# Substitutions in an Antibody Fv Against a Proteus POTRA Domain-Containing Protein

Target, POTRA domain-containing protein from Proteus (possibly one domain of it): MHKFKKIHLFCFVLLLFSKNSFSLNNESVNNNCFLINKIDLIGSNLLDYRSKSKIISPYLQQCLTSNKIKKIAELITHNYIKKGYVTSQAIIEEQEISNHKLVIKIIEGRIKDISINGVSSRLVDIIFPSFKGAILNLRELEHGLEQLNRLTTSQYTLDIKPSDSVGYSSIFIVQNNKKLLLKIN

Starting antibody Fv, heavy and light variable domains: VH: EVQLVESGGGLVKPGGSLRLSCAASGFTFSDYWMNWVRQAPGKGLEWVGRIENKADGSPTDYAAPVKGRFTISRDDSKNTLYLQMNSLKSEDTAVYYCTTNGEDYPSAQAFQYWGQGTLVTVSS VL: QSVLTQPPSVSGAPGQRVTISCTGSSSKNGEGQVFYWYQQLPGTAPKLIIYGNNKRPSGVPDRFSASKSGPSASLAITGLQAEDEADYYCQSPDPGSSSGSVFGTGTKVTVL

A model of the two together, with the target as the first chain:
Amino acid sequence: MHKFKKIHLFCFVLLLFSKNSFSLNNESVNNNCFLINKIDLIGSNLLDYRSKSKIISPYLQQCLTSNKIKKIAELITHNYIKKGYVTSQAIIEEQEISNHKLVIKIIEGRIKDISINGVSSRLVDIIFPSFKGAILNLRELEHGLEQLNRLTTSQYTLDIKPSDSVGYSSIFIVQNNKKLLLKIN
Amino acid sequence: EVQLVESGGGLVKPGGSLRLSCAASGFTFSDYWMNWVRQAPGKGLEWVGRIENKADGSPTDYAAPVKGRFTISRDDSKNTLYLQMNSLKSEDTAVYYCTTNGEDYPSAQAFQYWGQGTLVTVSS
Amino acid sequence: QSVLTQPPSVSGAPGQRVTISCTGSSSKNGEGQVFYWYQQLPGTAPKLIIYGNNKRPSGVPDRFSASKSGPSASLAITGLQAEDEADYYCQSPDPGSSSGSVFGTGTKVTVL
Repeated sequence: MHKFKKIHLFCFVLLLFSKNSFSLNNESVNNNCFLINKIDLIGSNLLDYRSKSKIISPYLQQCLTSNKIKKIAELITHNYIKKGYVTSQAIIEEQEISNHKLVIKIIEGRIKDISINGVSSRLVDIIFPSFKGAILNLRELEHGLEQLNRLTTSQYTLDIKPSDSVGYSSIFIVQNNKKLLLKIN
Repeated sequence: EVQLVESGGGLVKPGGSLRLSCAASGFTFSDYWMNWVRQAPGKGLEWVGRIENKADGSPTDYAAPVKGRFTISRDDSKNTLYLQMNSLKSEDTAVYYCTTNGEDYPSAQAFQYWGQGTLVTVSS
Repeated sequence: QSVLTQPPSVSGAPGQRVTISCTGSSSKNGEGQVFYWYQQLPGTAPKLIIYGNNKRPSGVPDRFSASKSGPSASLAITGLQAEDEADYYCQSPDPGSSSGSVFGTGTKVTVL
């Protein structure tokens, strides 16, 4: 049995059937959803069981379209962002839906480094203790920024940028452009 | 205590309109998918439609016989579900129930809580 | 579009076992399909008695049980009692429509 014989005949039949069958099947048999009975979140250390269940349970034991599956990941990501975890996200990798189980991977975003105007100093460590490698939470960073602003006459802002490490972000604290002409004394 | 109370049923002529309400209490209404189910006199249960929770934007879905004529909505500030029925037909005569799942069950398809129902009669 | 077919009626004497079948007309996801069962006493709203194919809510007697085989489900009532005289409905997600739901045609249980 030759691969070319199988490919030649099967590909012509398959290509014709898959092109025309997709159109005819979509018109006559309208079913482009996946029955999902269980959803596993992998890498979710910050969400408690009740928060996970509240987002996920309405979708269980029914046929879900791709758009609905994407919506579940969006709702999980939104929950992280709402709690201040602004670099965390839920992603759905390419997978086979085996035994009606959907796997959603959670990337809980972390801090690689924090710098202030190019200063890697003890002040950074005092204001942002143990933040390197920790899960990034914007509310915690904003508290540190407020403390920095109280210690100086300047106003500082945060800029969060991706780092060269997957799942890690670099925090740049920069001084606002502020001129105090009366500050000569 | 979860409670669902339908109201707004009554007699209406064919081609007319009616709006049903379902007052909810005893749970966080905005977190739940809500359904309407109807039952014609002496007949079986028929799913009418659904509105999803606030967090996913409250999209709706309808059974074929009512699509285009019925509109489900919700007011989460009032804990109230609505069914707007337009272009009513005699075959729409039924008791209308609102229903929802409980937190103890893993799916929105588990209709744990039901109201008492409200009767809609479409007759000349 | 989907239909769940139940017998119109079944009957039994007190103490006997009755079963109610629930059969889909077609299903693309028959092995994963999940069935729910409801009891409706005369003049009342339906009551959930089986969820997740075979699990009972709190307060439902253990003489109610259910099973499924592919696209078919079955409810069993053992030790039949007069108060079990009611209409019974299966329900399942609509396999042809996302988030849709389908009720079975209903079965009247009569206690002789």

The structures and binding outcomes below are all computed, not measured: they are a structural model's likely but unverified predictions. Residues are numbered sequentially along each chain.

## Light-chain N29→Q

This substitution in CDR-L1 lengthens a side chain but keeps its amide. In the starting design, the first reference, light-chain N29 packs against target L35. The predicted effect of N29→Q on binding is null, and the reference stays as it is. Light-chain Q29 has no lasting contact with the target, and heavy-chain D56 stops packing on target K71. A polar amide probably gains little from lying against leucine, so losing that contact may cost little.

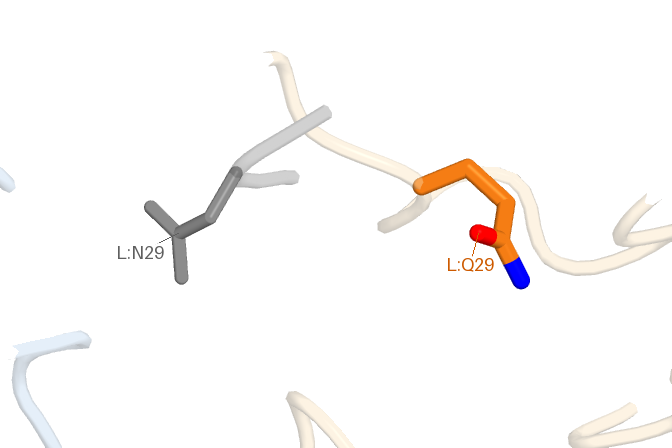
Light-chain N29→Q, with the old side chain in gray and the new one in orange; no target residue, blue in these close-ups, is near enough to be drawn. These views use one predicted model apiece and draw its polar contacts as dashes; some don't hold up in repeat predictions, and the text doesn't count them.

## Heavy-chain W33→Y with N53→I

Two heavy-chain substitutions are combined here. W33, in CDR-H1, packs on target P58, Y59 and Q62; N53, in CDR-H2, only grazes P58. With both in place, the binder is predicted to underperform the reference by a wide margin, and neither is kept. The model gives no trustworthy placement for the mutant, so its contacts cannot be read. Tyrosine offers less aromatic surface than tryptophan, and isoleucine lacks asparagine's polar group; either change could contribute, and this mutant cannot separate them.

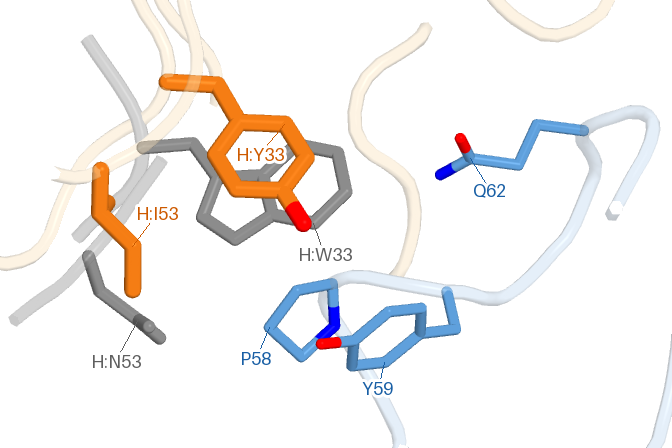
Heavy-chain W33→Y and N53→I, with target P58, Y59 and Q62.

## Heavy-chain N53→Q

Here N53, still touching target P58 only lightly, is replaced alone. Glutamine keeps the amide on a longer side chain. Computed N53→Q vs. the reference: positive for binding. The mutant becomes the new reference. Q53 makes light contact with target Y59 and L75, and light-chain S99 gains a backbone-to-backbone hydrogen bond with target C63. The extra length plausibly lets the amide reach a more useful part of the surface, though the direct contacts remain slight.

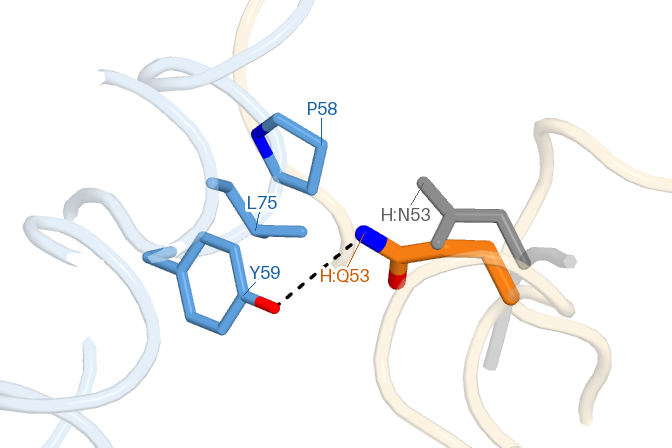
Heavy-chain N53→Q, with target P58, Y59 and L75.

## Heavy-chain A55→V

A55, in CDR-H2, has only a marginal contact with target L75. Valine enlarges this small nonpolar side chain. After A55→V, the binder is expected to show parity in affinity with the reference, which is retained. V55 does pack against L75, but light-chain S99 loses its hydrogen bond to target Q62. The added nonpolar contact may simply be offset by the lost polar one.

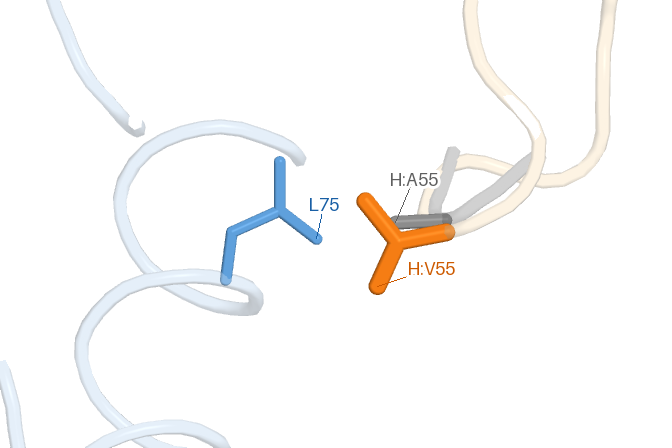
Heavy-chain A55→V, with target L75.

## Light-chain S98→F with S99→T

Both substitutions fall in CDR-L3. S98 lightly touches target C33, C63, L64, T65 and K68. Its neighbor S99 hydrogen-bonds to target Q62 and K68, and its backbone pairs with that of C63. Should S98→F and S99→T be adopted together, the target is predicted to be held much more weakly, so the reference does not change. F98 packs on target N31, C33 and T65, while T99 keeps no stable contact. Losing the polar contacts of S99 is a plausible cause, but the two substitutions are not tested apart.

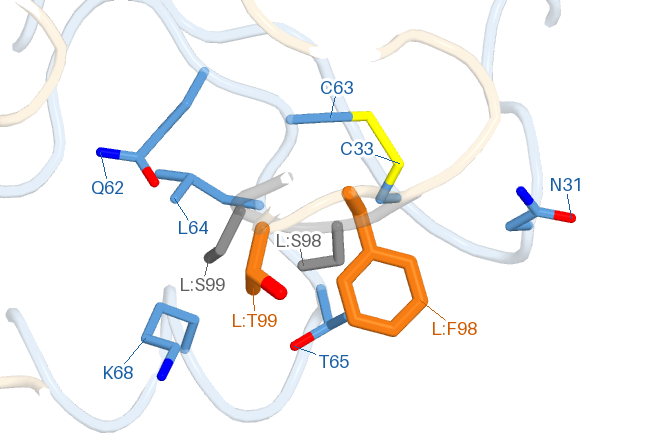
Light-chain S98→F and S99→T, with target N31, C33, Q62, C63, L64, T65 and K68.

## Light-chain S98→Y

S98 is now changed by itself, from a small polar residue that skims target C33, C63, L64, T65 and K68 to a large aromatic one with a hydroxyl. The predicted effect of S98→Y on binding is favorable, and the mutant is the new reference. Y98 packs on C63, L64, T65 and K68. Heavy-chain S107 gains a backbone-to-backbone hydrogen bond with target S57, and heavy-chain Q109 gains one to Q62. In exchange, light-chain S99 loses its hydrogen bonds to Q62, K68 and the C63 backbone. A broad ring that also carries a polar group plausibly suits this mixed patch.

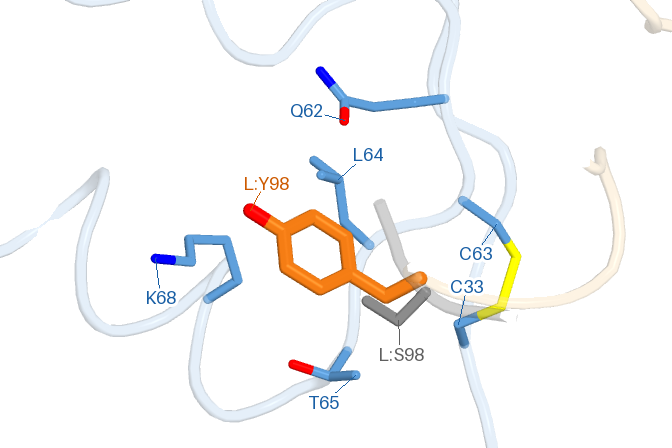
Light-chain S98→Y, with target C33, Q62, C63, L64, T65 and K68.

## Light-chain E31→S

E31, in CDR-L1, lies at the edge of contact with target H100. Serine is smaller and uncharged. With E31→S in place, the binder is predicted to match the reference, which stands. S31 forms a hydrogen bond to H100, yet no gain in binding is predicted; the contacts do not explain why.

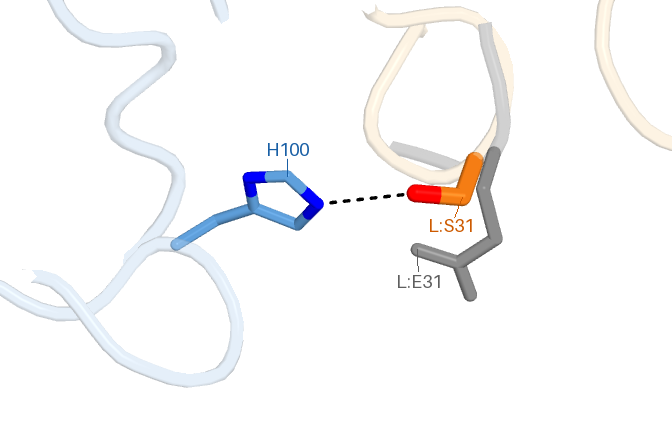
Light-chain E31→S, with target H100.

## Heavy-chain S107→T

S107 sits in CDR-H3. Its backbone hydrogen-bonds to that of target S57, its side chain hydrogen-bonds to the backbone of L60, and it packs on Q61. Threonine keeps the hydroxyl and adds a methyl group. Computed S107→T vs. the reference: flat for binding. The reference is unchanged. T107 packs on L60 and Q61 but makes neither hydrogen bond, and heavy-chain A108 loses its backbone pairing with target P58. Extra nonpolar contact may compensate for the missing polar ones.

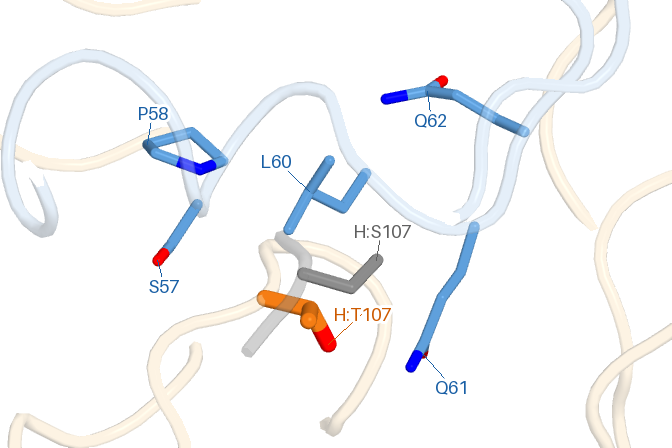
Heavy-chain S107→T, with target S57, P58, L60, Q61 and Q62.

## Light-chain S97→K

S97, in CDR-L3, only brushes target C33 and C63. Lysine is much longer and positively charged. After S97→K, the binder is expected to show parity in affinity with the reference, and the substitution is not carried forward. K97 has the same faint contacts as the serine did. The added charge finds no partner on the target, which fits the absence of any predicted change.

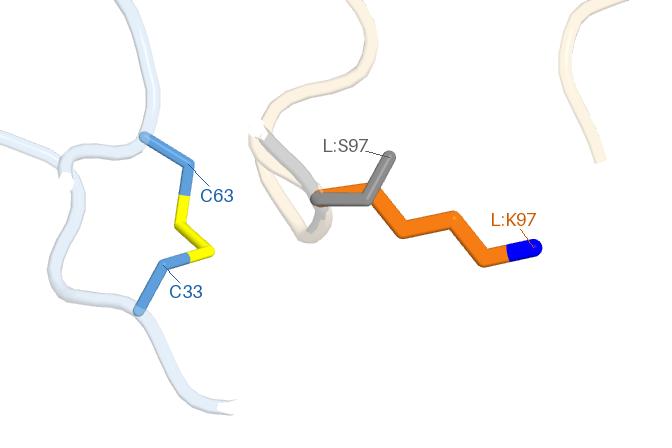
Light-chain S97→K, with target C33 and C63.

## Heavy-chain E103→L with light-chain V34→S

This mutant alters both chains. Heavy-chain E103, in CDR-H3, forms a salt bridge with target R50; light-chain V34, in CDR-L1, packs on target Q61. Should both substitutions be adopted, the target is predicted to be held far more weakly, and the reference remains. The modelled complex is too uncertain to show what replaces the old contacts. Leucine cannot pair with the positive charge of R50, and serine offers less nonpolar surface than valine. Which loss matters more is not resolved.

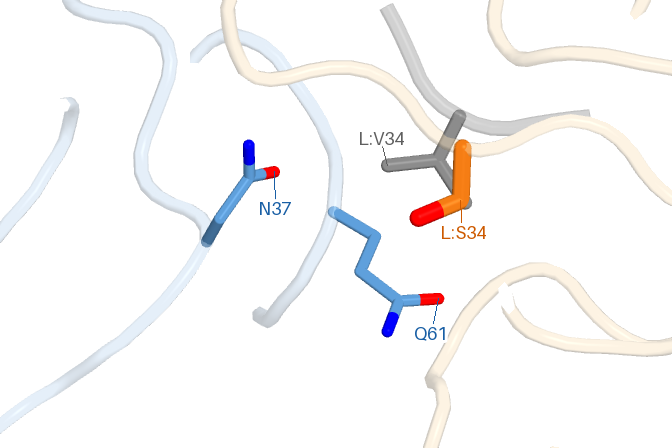
Light-chain V34→S, laid onto the earlier design's pose, with target N37 and Q61.

## Heavy-chain E52→K

E52, in CDR-H2, forms a salt bridge with target K68. This substitution reverses its charge. The predicted effect of E52→K on binding is strongly unfavorable, and the reference is kept. No reliable arrangement emerges from the model. Charge offers the likely reason: a lysine here would face another lysine, turning attraction into repulsion.

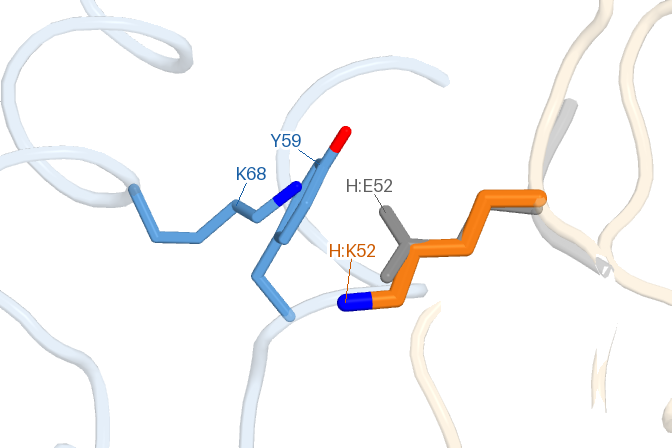
Heavy-chain E52→K, laid onto the earlier design's pose, with target Y59 and K68.

## Heavy-chain S107→W with light-chain Q33→F

Heavy-chain S107 is bonded to target S57 and L60 and packs on Q61, as before. Light-chain Q33, in CDR-L1, makes faint contact with target L35. With both aromatic substitutions in place, the binder is predicted to underperform the reference severely, so neither is adopted. The model cannot place this mutant convincingly. Tryptophan may be too bulky for a site occupied by serine, but phenylalanine also removes a polar group at position 33, and the pair does not show which is responsible.

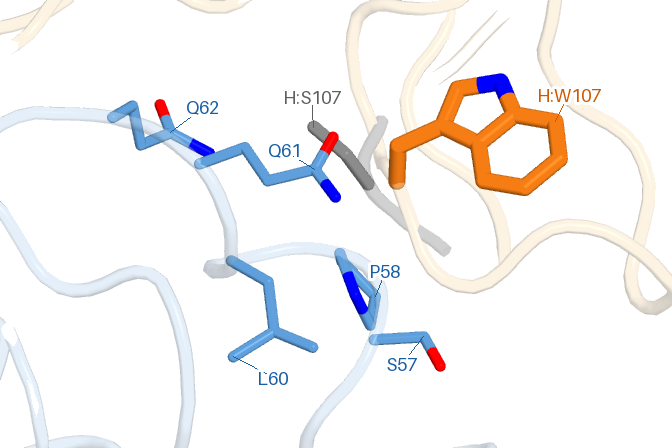
Heavy-chain S107→W, laid onto the earlier design's pose, with target S57, P58, L60, Q61 and Q62.

## Heavy-chain Q53→E with light-chain G32→R

In the current reference, heavy-chain Q53 hydrogen-bonds to target Y59. Light-chain G32, in CDR-L1, uses its backbone to hydrogen-bond to target N37. Computed Q53→E and G32→R vs. the reference: heavily negative for binding. The reference is untouched. The new contacts cannot be judged, because the predicted pose is not dependable. Arginine puts a long, charged side chain where glycine has none, and glutamate introduces a negative charge; the blame cannot be divided between them.

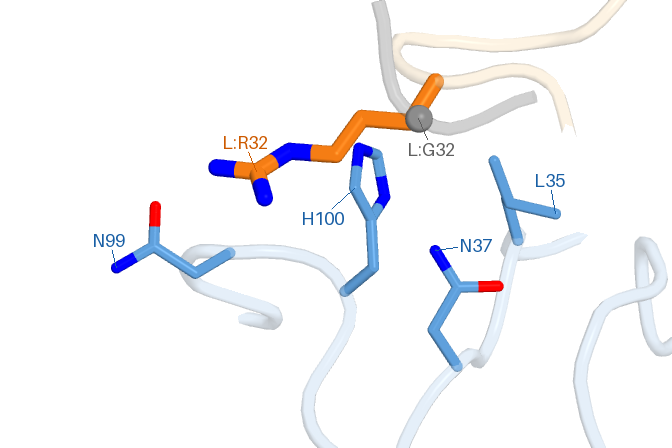
Light-chain G32→R, laid onto the earlier design's pose, with target L35, N37, N99 and H100.

## Light-chain G32→D with Y98→F

G32 again starts with its backbone hydrogen bond to target N37, and Y98 with its packing on C63, L64, T65 and K68. After G32→D and Y98→F, the binder is expected to show a large loss in affinity relative to the reference, which is kept. D32 hydrogen-bonds to and packs on target H100, but the N37 bond is gone. F98 packs on target N32, C33 and T65 instead. Heavy-chain Q53 and Q109 also lose their hydrogen bonds to Y59 and Q62. Phenylalanine lacks tyrosine's hydroxyl, which may matter, though G32→D could equally be at fault.

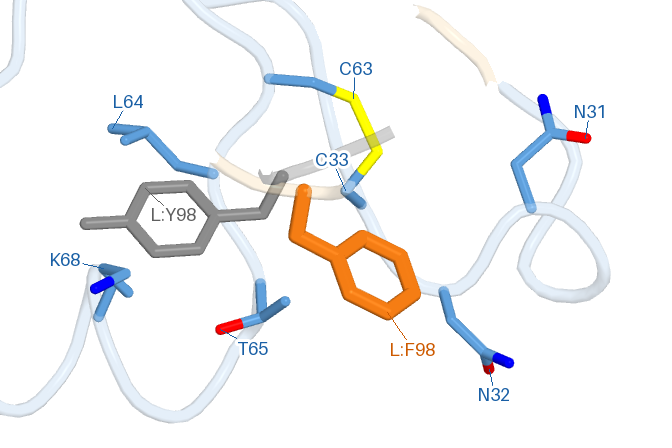
Light-chain Y98→F, with target N31, N32, C33, C63, L64, T65 and K68.

## Light-chain N29→L with S97→G

N29 packs on target L35 and H100 in this reference, while S97 barely meets C33 and C63. Should N29→L and S97→G be adopted together, the target is predicted to be held more weakly, and neither is retained. L29 packs on L35 and C63, and G97 keeps the faint contacts of S97. Light-chain Y98, however, no longer packs on C63 or L64, heavy-chain Q109 exchanges its hydrogen bond to Q62 for packing, and heavy-chain R50 comes near the like-charged target K68. The weakened Y98 contact is a plausible reason, with neither substitution singled out.

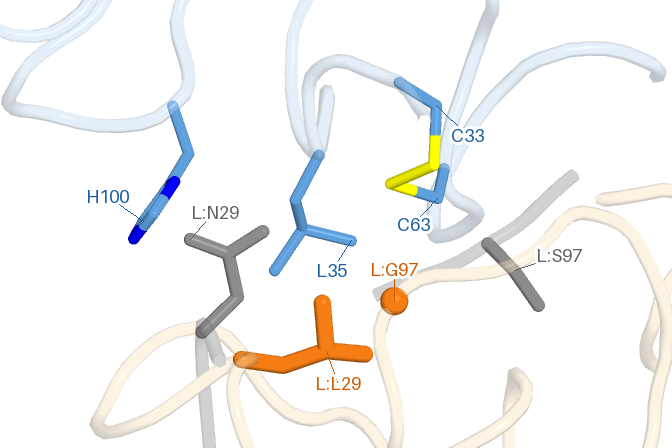
Light-chain N29→L and S97→G, with target C33, L35, C63 and H100.

## Heavy-chain S107→I with light-chain S99→G

S107 still has its hydrogen bonds to target S57 and L60 and its packing on Q61. Light-chain S99 has no stable contact in this reference. The predicted effect of the pair on binding is favorable, and both substitutions are carried forward. I107 packs on S57, L60 and Q61; G99, like S99, has no steady contact. Heavy-chain R50 now hydrogen-bonds to target Q62 and Y105 to Q61, while P106 packs on S57. Lost are the Q53 bond to Y59, the E103 salt bridge with target R50 and the A108 backbone bond to P58. Greater nonpolar contact at position 107 may help, but the role of S99→G is not isolated.

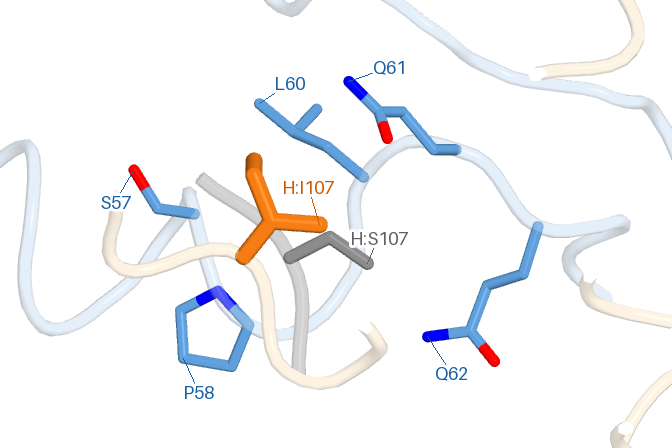
Heavy-chain S107→I, with target S57, P58, L60, Q61 and Q62.

## Final design

The last mutant is the overall best, and is predicted to bind far better than the starting design. It carries heavy-chain N53→Q and S107→I and light-chain S98→Y and S99→G.

Final antibody Fv, heavy and light variable domains: VH: EVQLVESGGGLVKPGGSLRLSCAASGFTFSDYWMNWVRQAPGKGLEWVGRIEQKADGSPTDYAAPVKGRFTISRDDSKNTLYLQMNSLKSEDTAVYYCTTNGEDYPIAQAFQYWGQGTLVTVSS VL: QSVLTQPPSVSGAPGQRVTISCTGSSSKNGEGQVFYWYQQLPGTAPKLIIYGNNKRPSGVPDRFSASKSGPSASLAITGLQAEDEADYYCQSPDPGSYGGSVFGTGTKVTVL

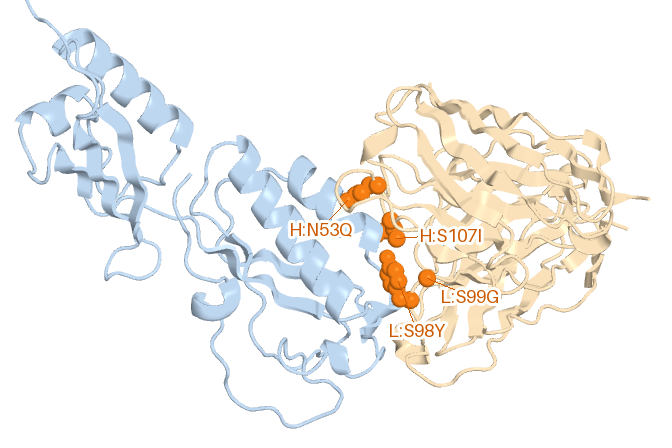
The whole final complex, with the target in pale blue, the binder in pale orange and the side chains that differ from the start as orange spheres.

## What this target wants from a binder

The predictions favor acidic heavy-chain residues facing the target's lysines. E52 pairs with K68, and reversing its charge alone is heavily penalized; D31 pairs with K54 but is never varied. Heavy-chain W33 supplies broad aromatic contact with P58, Y59 and Q62, and is best kept, although its replacement is tested only alongside N53→I.

At heavy-chain 53, a long neutral amide is favored; isoleucine and glutamate appear only in failing pairs. At heavy-chain 107, threonine is tolerated and isoleucine belongs to a successful pair, while tryptophan belongs to a failing one, suggesting moderate nonpolar bulk.

In the light chain, tyrosine is favored at 98, and phenylalanine appears only in failing pairs. G32, whose backbone bonds to N37, is best left alone: both larger, charged replacements occur in failing pairs. Keeping V34 against Q61 is also prudent, with the same doubt. Positions 29, 31 and 97 each accept a single substitution without predicted gain, so they offer less leverage. Above all, the predictions advise against placing positive charge opposite K68.